# A nanobody at the strand and helix of TFB5

An exposed protein strand offers backbone hydrogen bonds, but water can supply those too. A binder has to pair with that backbone while also accommodating the side chains around it, some greasy and some charged. That is the problem posed by this site on TFB5, a subunit of general transcription and DNA repair factor IIH, here from Oomycota.

The target sequence: MPIVNKGVLVKCDPATKQYLLHLNETAVQHRFVIEDLDETHLFVVPDPKVIAFIEKKMDEWNEKNTYQPPTG

The starting nanobody, 119 residues long: QVQLVESGGGLVQPGGSLRLSCAASGSTSSIDKMGWYRQAPGEQRESVASMILNRPEMYADSVKGRFTISRDNAKNTVALQMNSLKPEDTAVYYCHAAVIRSSYDLEYWGQGTQVTVSS

Predicted starting complex, target first:
């Protein structure tokens, strides 16, 4: 059933979803997952601060995963 | 956060017309895509029409030429004009909005509005 309670659906690949679930378990002041729907979808609290937190962590994660040793 | 509310559904005879409307409220300036999906009983939800900023409107083949999606930026609404309706258009129609980011999308759904095409 689609959730009509206050929340926002996050669509992402399975690896990204597992990272978000990890953050939800380890970020005590930022518990944000309402429901784990399927391998590519999470339902999260609609707090703008939570959305900003997720965006920041996703940016950091992507930079970490895409770093390659530079020539120089 | 974004909230979507649909309106305009109802019962109509084949060949008739309906206009669906979806009002978006909240942080609507971040919305990159708006559109309509539909789901008939026992079937999968399917895209009907969508608009992405600075891109041509997209339609399902089954509705091209009959349905027109439009956006009223002043009222943060998206509408679906449905003409030449057929019994196979009978479904619950859902408003959909997305905030597109590089590694994830935020998706918002309305509660749906019933469209029934029957004589």
């Amino acid at each position: 059933m689609p959730i009509v309670n206050k929340g926002v659906l996050v669509k992402c690949d399975p690896a990204t979803k597992q990272y978000l679930l990890h953050l939800n378990e380890t970020a005590v002041q930022h518990r944000f997952v309402i429901e784990d729907l399927d391998e590519t979808h999470l339902f999260v609290v609609p707090d703008p601060k939570v959305i900003a937190f997720i965006e920041k962590k996703m940016d950091e994660w992507n930079e970490k995963n895409t770093y390659q040793p530079p020539t120089g | 956060q974004v909230q979507l509310v649909e309106s305009g559904g109802g019962l109509v005879q084949p060949g008739g017309s309906l206009r669906l409307s979806c009002a978006a409220s909240g942080s609507t300036s971040s919305i990159d895509k708006m559109g309509w999906y539909r789901q008939a009983p026992g079937e999968q939800r399917e895209s009907v029409a969508s608009m992405i900023l600075n891109r041509p409107e997209m339609y399902a083949d089954s509705v091209k030429g009959r349905f027109t999606i439009s956006r009223d930026n002043a009222k943060n609404t998206v509408a679906l004009q449905m003409n030449s309706l057929k019994p196979e258009d009978t479904a619950v129609y859902y408003c959909h909005a997305a905030v597109i980011r590089s590694s994830y999308d935020l998706e918002y759904w309305g509660q749906g509005t019933q469209v029934t095409v029957s004589s």

Numbering runs sequentially along each chain, without an antibody scheme. All structures and outcomes here are computed, and none has been tested experimentally.

At the start, the binder's CDR3 loop lies along the target's strand, with Asp105 and Glu107 pairing backbone to backbone with the target's Lys11 and Leu9. Beside that strand, a target helix presents Ile51, Glu55, Met58, Asp59 and Asn62. Each candidate is compared with the parent sequence, the best design up to that point.

## The CDR3 strand and a CDR2 position

How does a candidate with S103G and L106I fare against the parent sequence? It is predicted to fare about equally, so neither mutation is kept. Glycine gives up Ser103's hydrogen bond to the target's Asn62, but the backbone of binder Ser102 picks one up, perhaps compensating. Isoleucine, like the leucine before it, only grazes the target's Val8, Leu9 and Ile51.

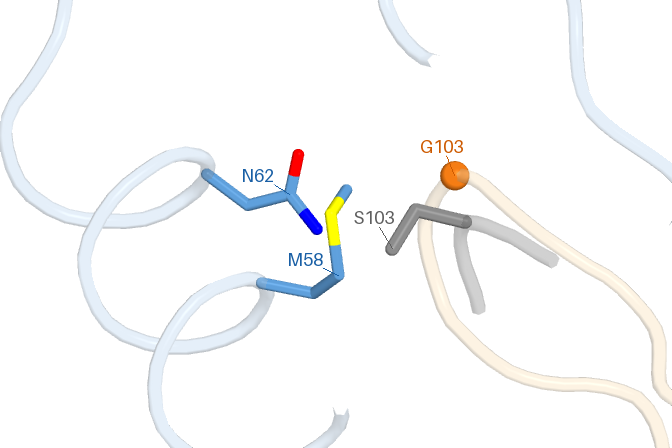
S103G near the target's Met58 and Asn62, with the old side chain gray, the new one orange and target residues blue. Throughout, dashed lines are the polar contacts of just the one model drawn; only those that persist from model to model count as bonds in the text.

What does L106M do to affinity? It lowers predicted affinity and is set aside. Leu106 lightly touches a hydrophobic patch around the target's Val8, Val10 and Ile51, whereas methionine yields no reliable pose. Its flexible, unbranched chain may fit the patch less well.

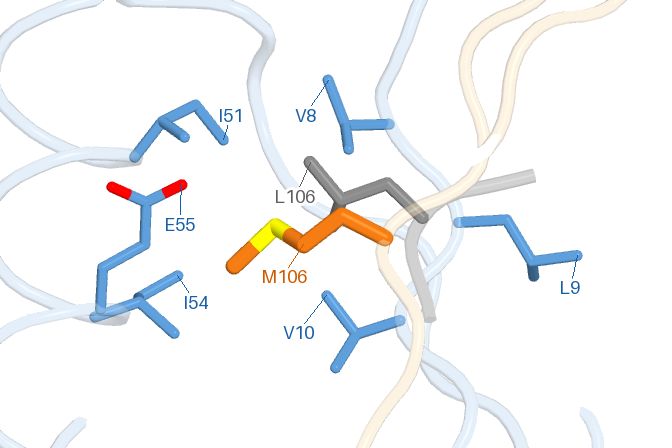
L106M with the target's Val8, Leu9, Val10, Ile51, Ile54 and Glu55.

What happens to the interaction with N54D? Nothing notable: the modelled interaction holds, and the parent sequence stays. Binder position 54, in CDR2, makes no lasting target contact as either asparagine or aspartate.

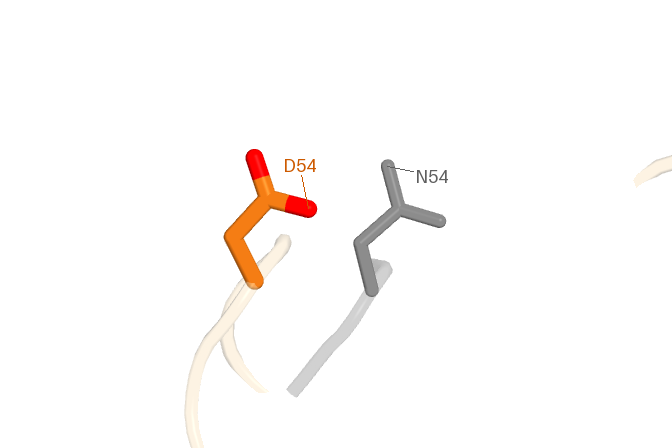
N54D, with no target residue close enough to draw.

Do D105E and L106F together improve affinity? No, predicted affinity is steady, and the pair is not adopted. Glu105 keeps the backbone bond to the target's Lys11 and adds packing against it. Phe106 presses on the target's Val8, Val10, Ile51, Ile54 and Glu55, well beyond leucine's light touch, while binder Tyr104 loses Val10. More contact does not automatically make a better design.

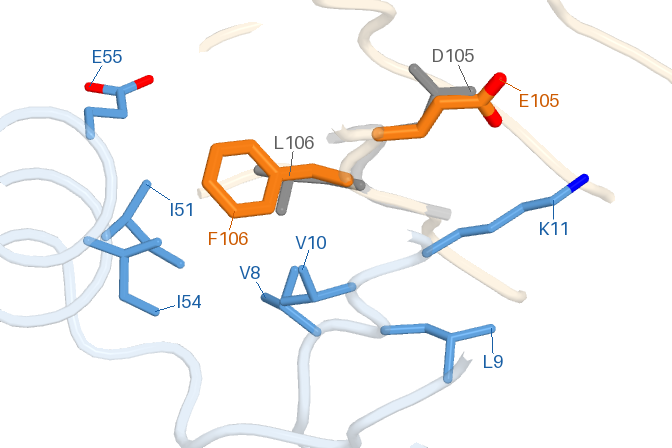
L106F and D105E with the target's strand from Val8 to Lys11, plus Ile51, Ile54 and Glu55.

Does L106R sacrifice binding strength? Yes, a great deal of predicted strength goes, and leucine stays. No dependable pose emerges, plausibly because arginine brings a charge to the greasy patch that leucine borders.

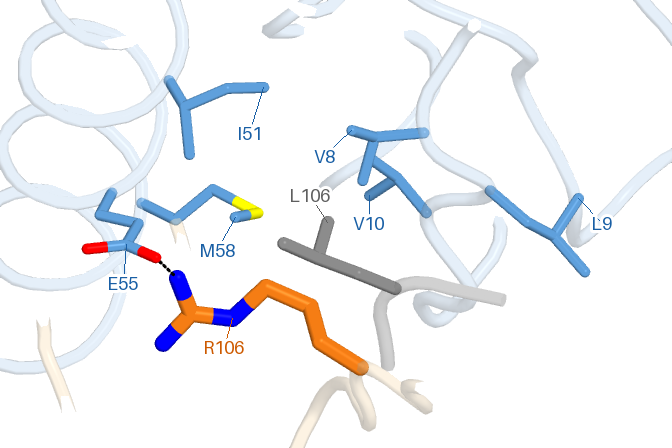
L106R with the target's Val8, Leu9, Val10, Ile51, Glu55 and Met58.

How does D105E fare on its own? It fares better in the prediction and enters the parent sequence. The backbone bond to the target's Lys11 remains, and glutamate's extra methylene probably provides the reach to pack along that lysine. Binder Leu106 settles onto the target's Val10 and Glu55, and binder Gln1 onto Ile51, though Tyr104 leaves Val10. In hindsight, Phe106 appears to have cancelled this benefit.

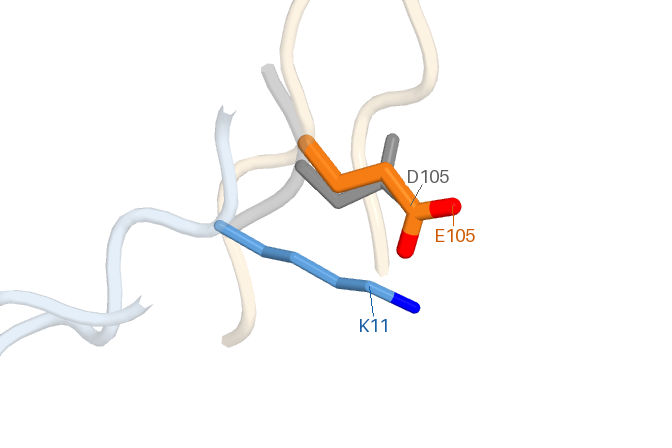
D105E beside the target's Lys11.

## The CDR3 bend and the helix face

What do A98I and S102T do to affinity? Nothing meaningful is predicted, and neither is retained. Binder position 98 has no steady target contact before or after, and threonine at 102 loses only serine's faint touch on the target's Asn62.

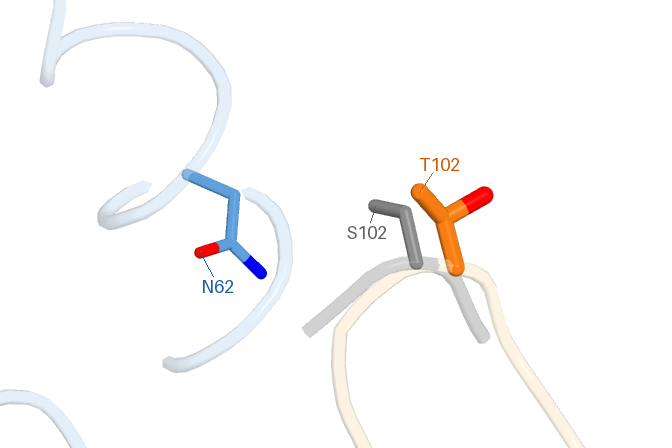
S102T near the target's Asn62.

What does Y104S do to the interaction? It greatly loosens the predicted interaction and is dropped. Tyr104 packs against the target's Cys12, Glu55 and Met58 and hydrogen-bonds to Asp59; with serine, no convincing pose is found. Serine has a hydroxyl too, but presumably lacks the ring needed to cover that surface and carry the hydroxyl across it.

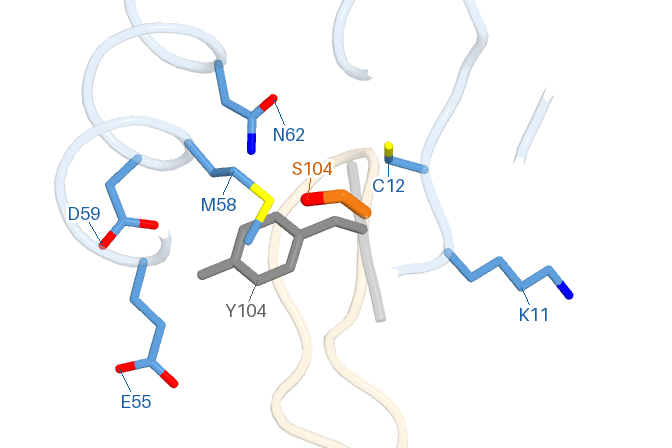
Y104S with the target's Lys11, Cys12, Glu55, Met58, Asp59 and Asn62.

Does L106Q improve affinity? No, predicted affinity drops sharply, so Leu106 remains. Leucine now packs on the target's Val10 and Glu55, while glutamine leaves the pose uncertain. The size is similar, which suggests that a polar amide is unwelcome here even without a charge.

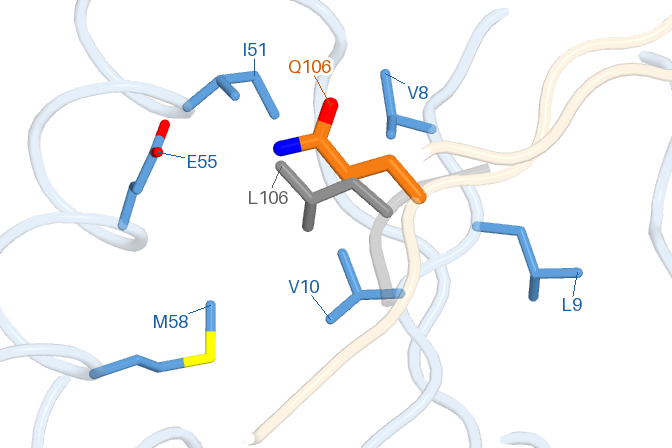
L106Q with the target's Val8, Leu9, Val10, Ile51, Glu55 and Met58.

## The strand surface at Leu9 and Lys11

Does E107Y cost binding strength? No, predicted strength improves, and Tyr107 joins the parent sequence. Both residues pair with the backbone of the target's Leu9 and pack against it, so the contacts alone do not explain the gain. A broad aromatic ring may simply cover leucine better than a carboxylate does.

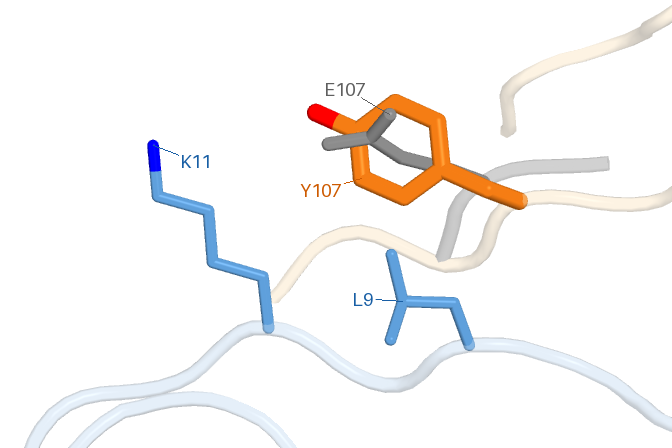
E107Y over the target's Leu9 and Lys11.

How does a candidate with N54D and Y107E compare? It is predicted to fare worse and is discarded. Binder Asp54 stays clear of the target, Glu107 keeps the contacts with the target's Leu9, and binder Tyr104 gains packing on Cys12. Since N54D was neutral earlier, losing the ring is the likely cause.

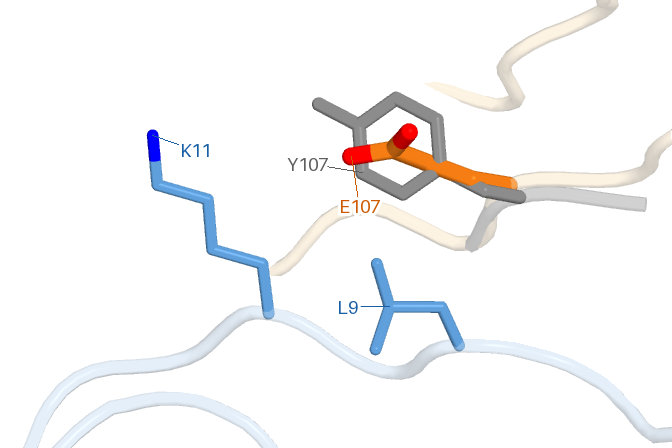
Y107E over the target's Leu9 and Lys11.

What do S103D and Y107D do to affinity? They lower it in the model, and neither is kept. Asp103 still packs on the target's Asn62 but lacks serine's hydrogen bond. Asp107 retains the Leu9 contacts, while binder Glu105 stops packing on the target's Lys11. The result fits a preference for a ring at 107, though either mutation could contribute.

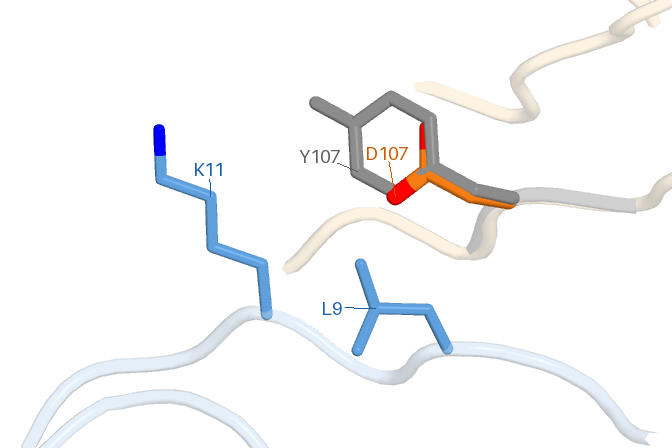
Y107D beside the target's Leu9 and Lys11.

## The loop supports and the groove beside the strand

What do D32N and A98V do to the interaction? They tighten the predicted interaction, and both are carried forward. Neither binder position, 32 in CDR1 or 98 in CDR3, steadily touches the target before or after. Elsewhere, the target's Glu55 gains a salt bridge from binder Arg101 and a backbone hydrogen bond with binder Gln1, and Tyr104 packs on the target's Cys12. The effect may run through loop positioning, and neither mutation can be credited alone.

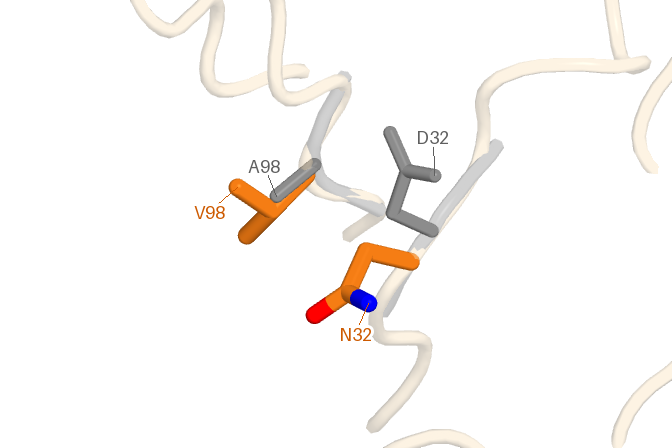
D32N and A98V, with no target residue near enough to draw.

Do Y104S and Y107F improve affinity? No, predicted affinity falls steeply, and both tyrosines stay. Tyr104 in the parent sequence hydrogen-bonds to the target's Glu55 and Asp59, and Tyr107 lies on Leu9, but this candidate has no trustworthy pose. Y104S was already very damaging alone, so little can be learned about Phe107.

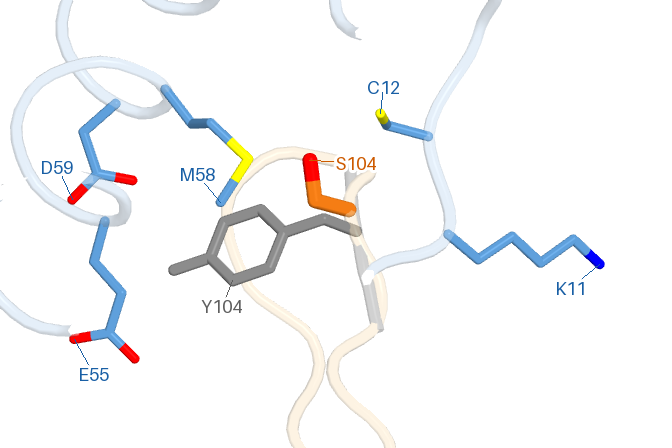
Y104S with the target's Lys11, Cys12, Glu55, Met58 and Asp59.

Does Y104R sacrifice binding strength? Yes, the predicted loss is large, and the mutation is rejected. Arginine might seem a natural partner for the target's Glu55 and Asp59, yet no clear pose forms. Opposite charge apparently cannot replace the ring's packing on Cys12 and Met58.

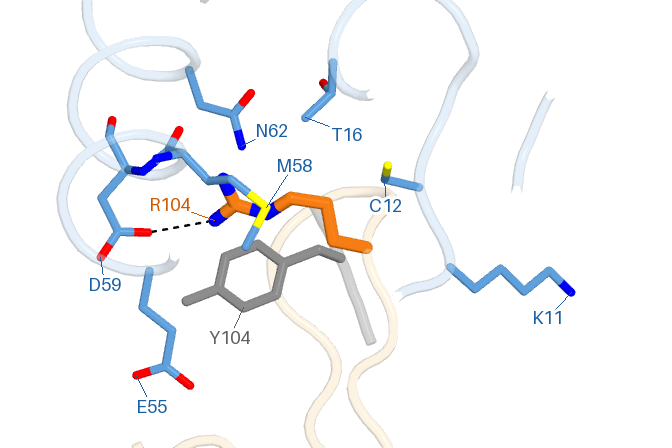
Y104R with the target's Lys11, Cys12, Thr16, Glu55, Met58, Asp59 and Asn62.

How do L106N and Y108F fare together? Far worse, by prediction, and neither is adopted. Asn106 keeps the target's Val8 and hydrogen-bonds to Glu55, but gives up leucine's packing on Val10 and Glu55; binder Tyr104 also loses its bond to Glu55. Phe108 adds the target's Ile51 to tyrosine's Val8 contact. Given the glutamine and arginine results, polarity at 106 is the likelier culprit.

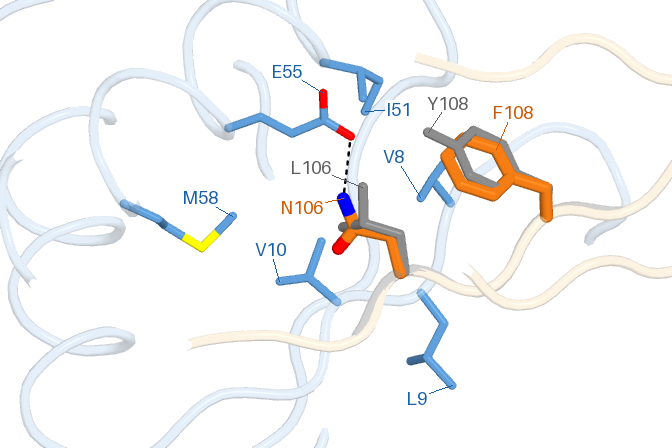
L106N and Y108F with the target's Val8, Leu9, Val10, Ile51, Glu55 and Met58.

## CDR3 from bend to strand

What do V99T and S102P do to affinity? They raise predicted affinity, and both enter the parent sequence. Position 99 stays off the target, while position 102 goes from no steady contact to brushing the target's Asn62. Binder Arg101 switches its salt bridge from the target's Glu55 to Asp59, Tyr104 trades packing on Cys12 for Asp59, and framework Tyr94 meets the target's Asn5. Ser103 loses its hydrogen bond to Asn62. Proline may stiffen the bend usefully, but its share cannot be separated from threonine's.

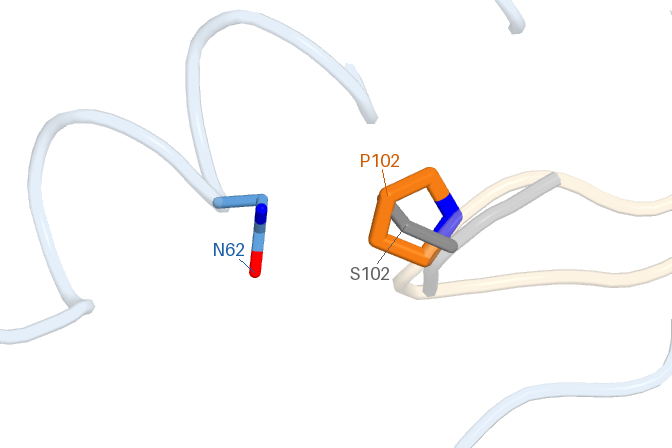
S102P near the target's Asn62.

What does Y107V do to the interaction? It loosens the modelled interaction considerably, so tyrosine stays. Valine keeps the backbone bond and packing with the target's Leu9 but lacks tyrosine's contact with Lys11. The pose shifts, and binder Gln1 loses the target's Ile51, Ala52 and Glu55. Hydrophobicity alone seems insufficient; the side chain probably needs length and breadth too.

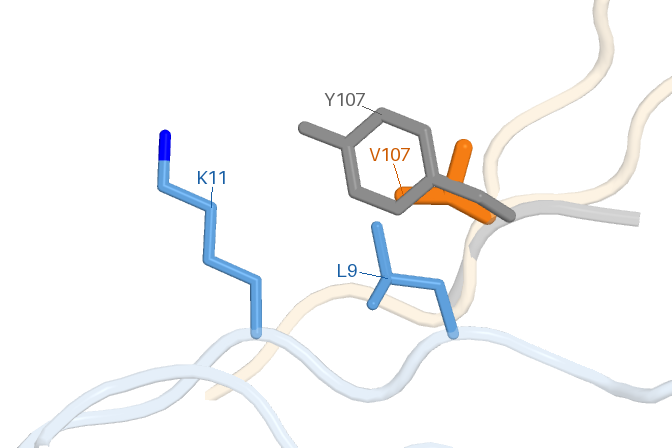
Y107V over the target's Leu9 and Lys11.

Do Y104R and Y108E improve affinity? No, predicted affinity drops a long way, and neither is kept. Tyr104 normally rests on the target's Glu55, Met58 and Asp59, and Tyr108 on Val8 and Ile51; with both replaced, no credible pose remains. A charge seems a poor match for Val8 and Ile51, but Y104R could account for the loss by itself.

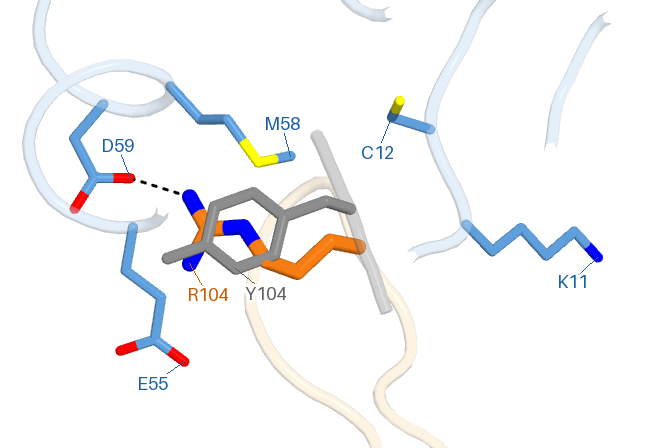
Y104R with the target's Lys11, Cys12, Glu55, Met58 and Asp59.

## What the target wants from a binder

The best design carries D32N, A98V, V99T, S102P, D105E and E107Y. It is predicted to bind far better than the starting nanobody, with a confidently modelled interface.

Its sequence: QVQLVESGGGLVQPGGSLRLSCAASGSTSSINKMGWYRQAPGEQRESVASMILNRPEMYADSVKGRFTISRDNAKNTVALQMNSLKPEDTAVYYCHAVTIRPSYELYYWGQGTQVTVSS

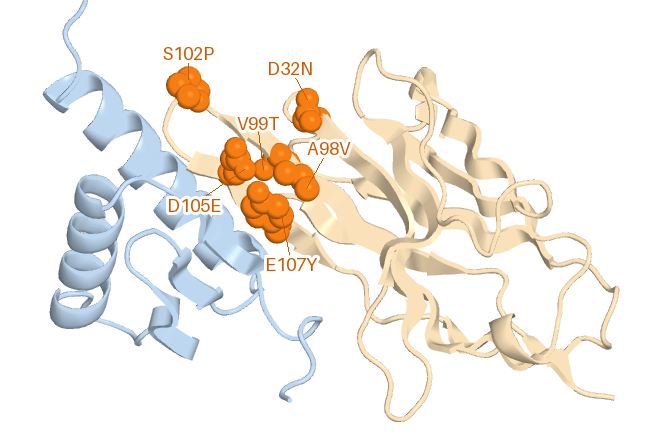
The whole final complex, with the target pale blue, the binder pale orange and side chains that differ from the start as orange spheres.

The predictions favor a CDR3 strand whose positions 105 and 107 pair with the backbone of the target's Lys11 and Leu9. Glutamate is preferred to aspartate at 105, where it packs along Lys11, and tyrosine at 107, where it covers both residues.

Toward the helix, they favor Tyr104, packing on the target's Met58 and hydrogen-bonding to Asp59, and a branched hydrophobic side chain at 106, with leucine unbeaten. Binder Tyr108 covers the target's Val8 and Ile51, though it is never varied alone. Binder Arg101 supplies a salt bridge to Asp59, and the framework contacts the target's Val4, Asn5 and the start of the helix. Paired changes that barely reach the target can also help, perhaps by shaping the loop.

The choices to avoid, on these predictions, are serine or arginine at 104, polar or charged residues and methionine at 106, and acidic residues or valine at 107.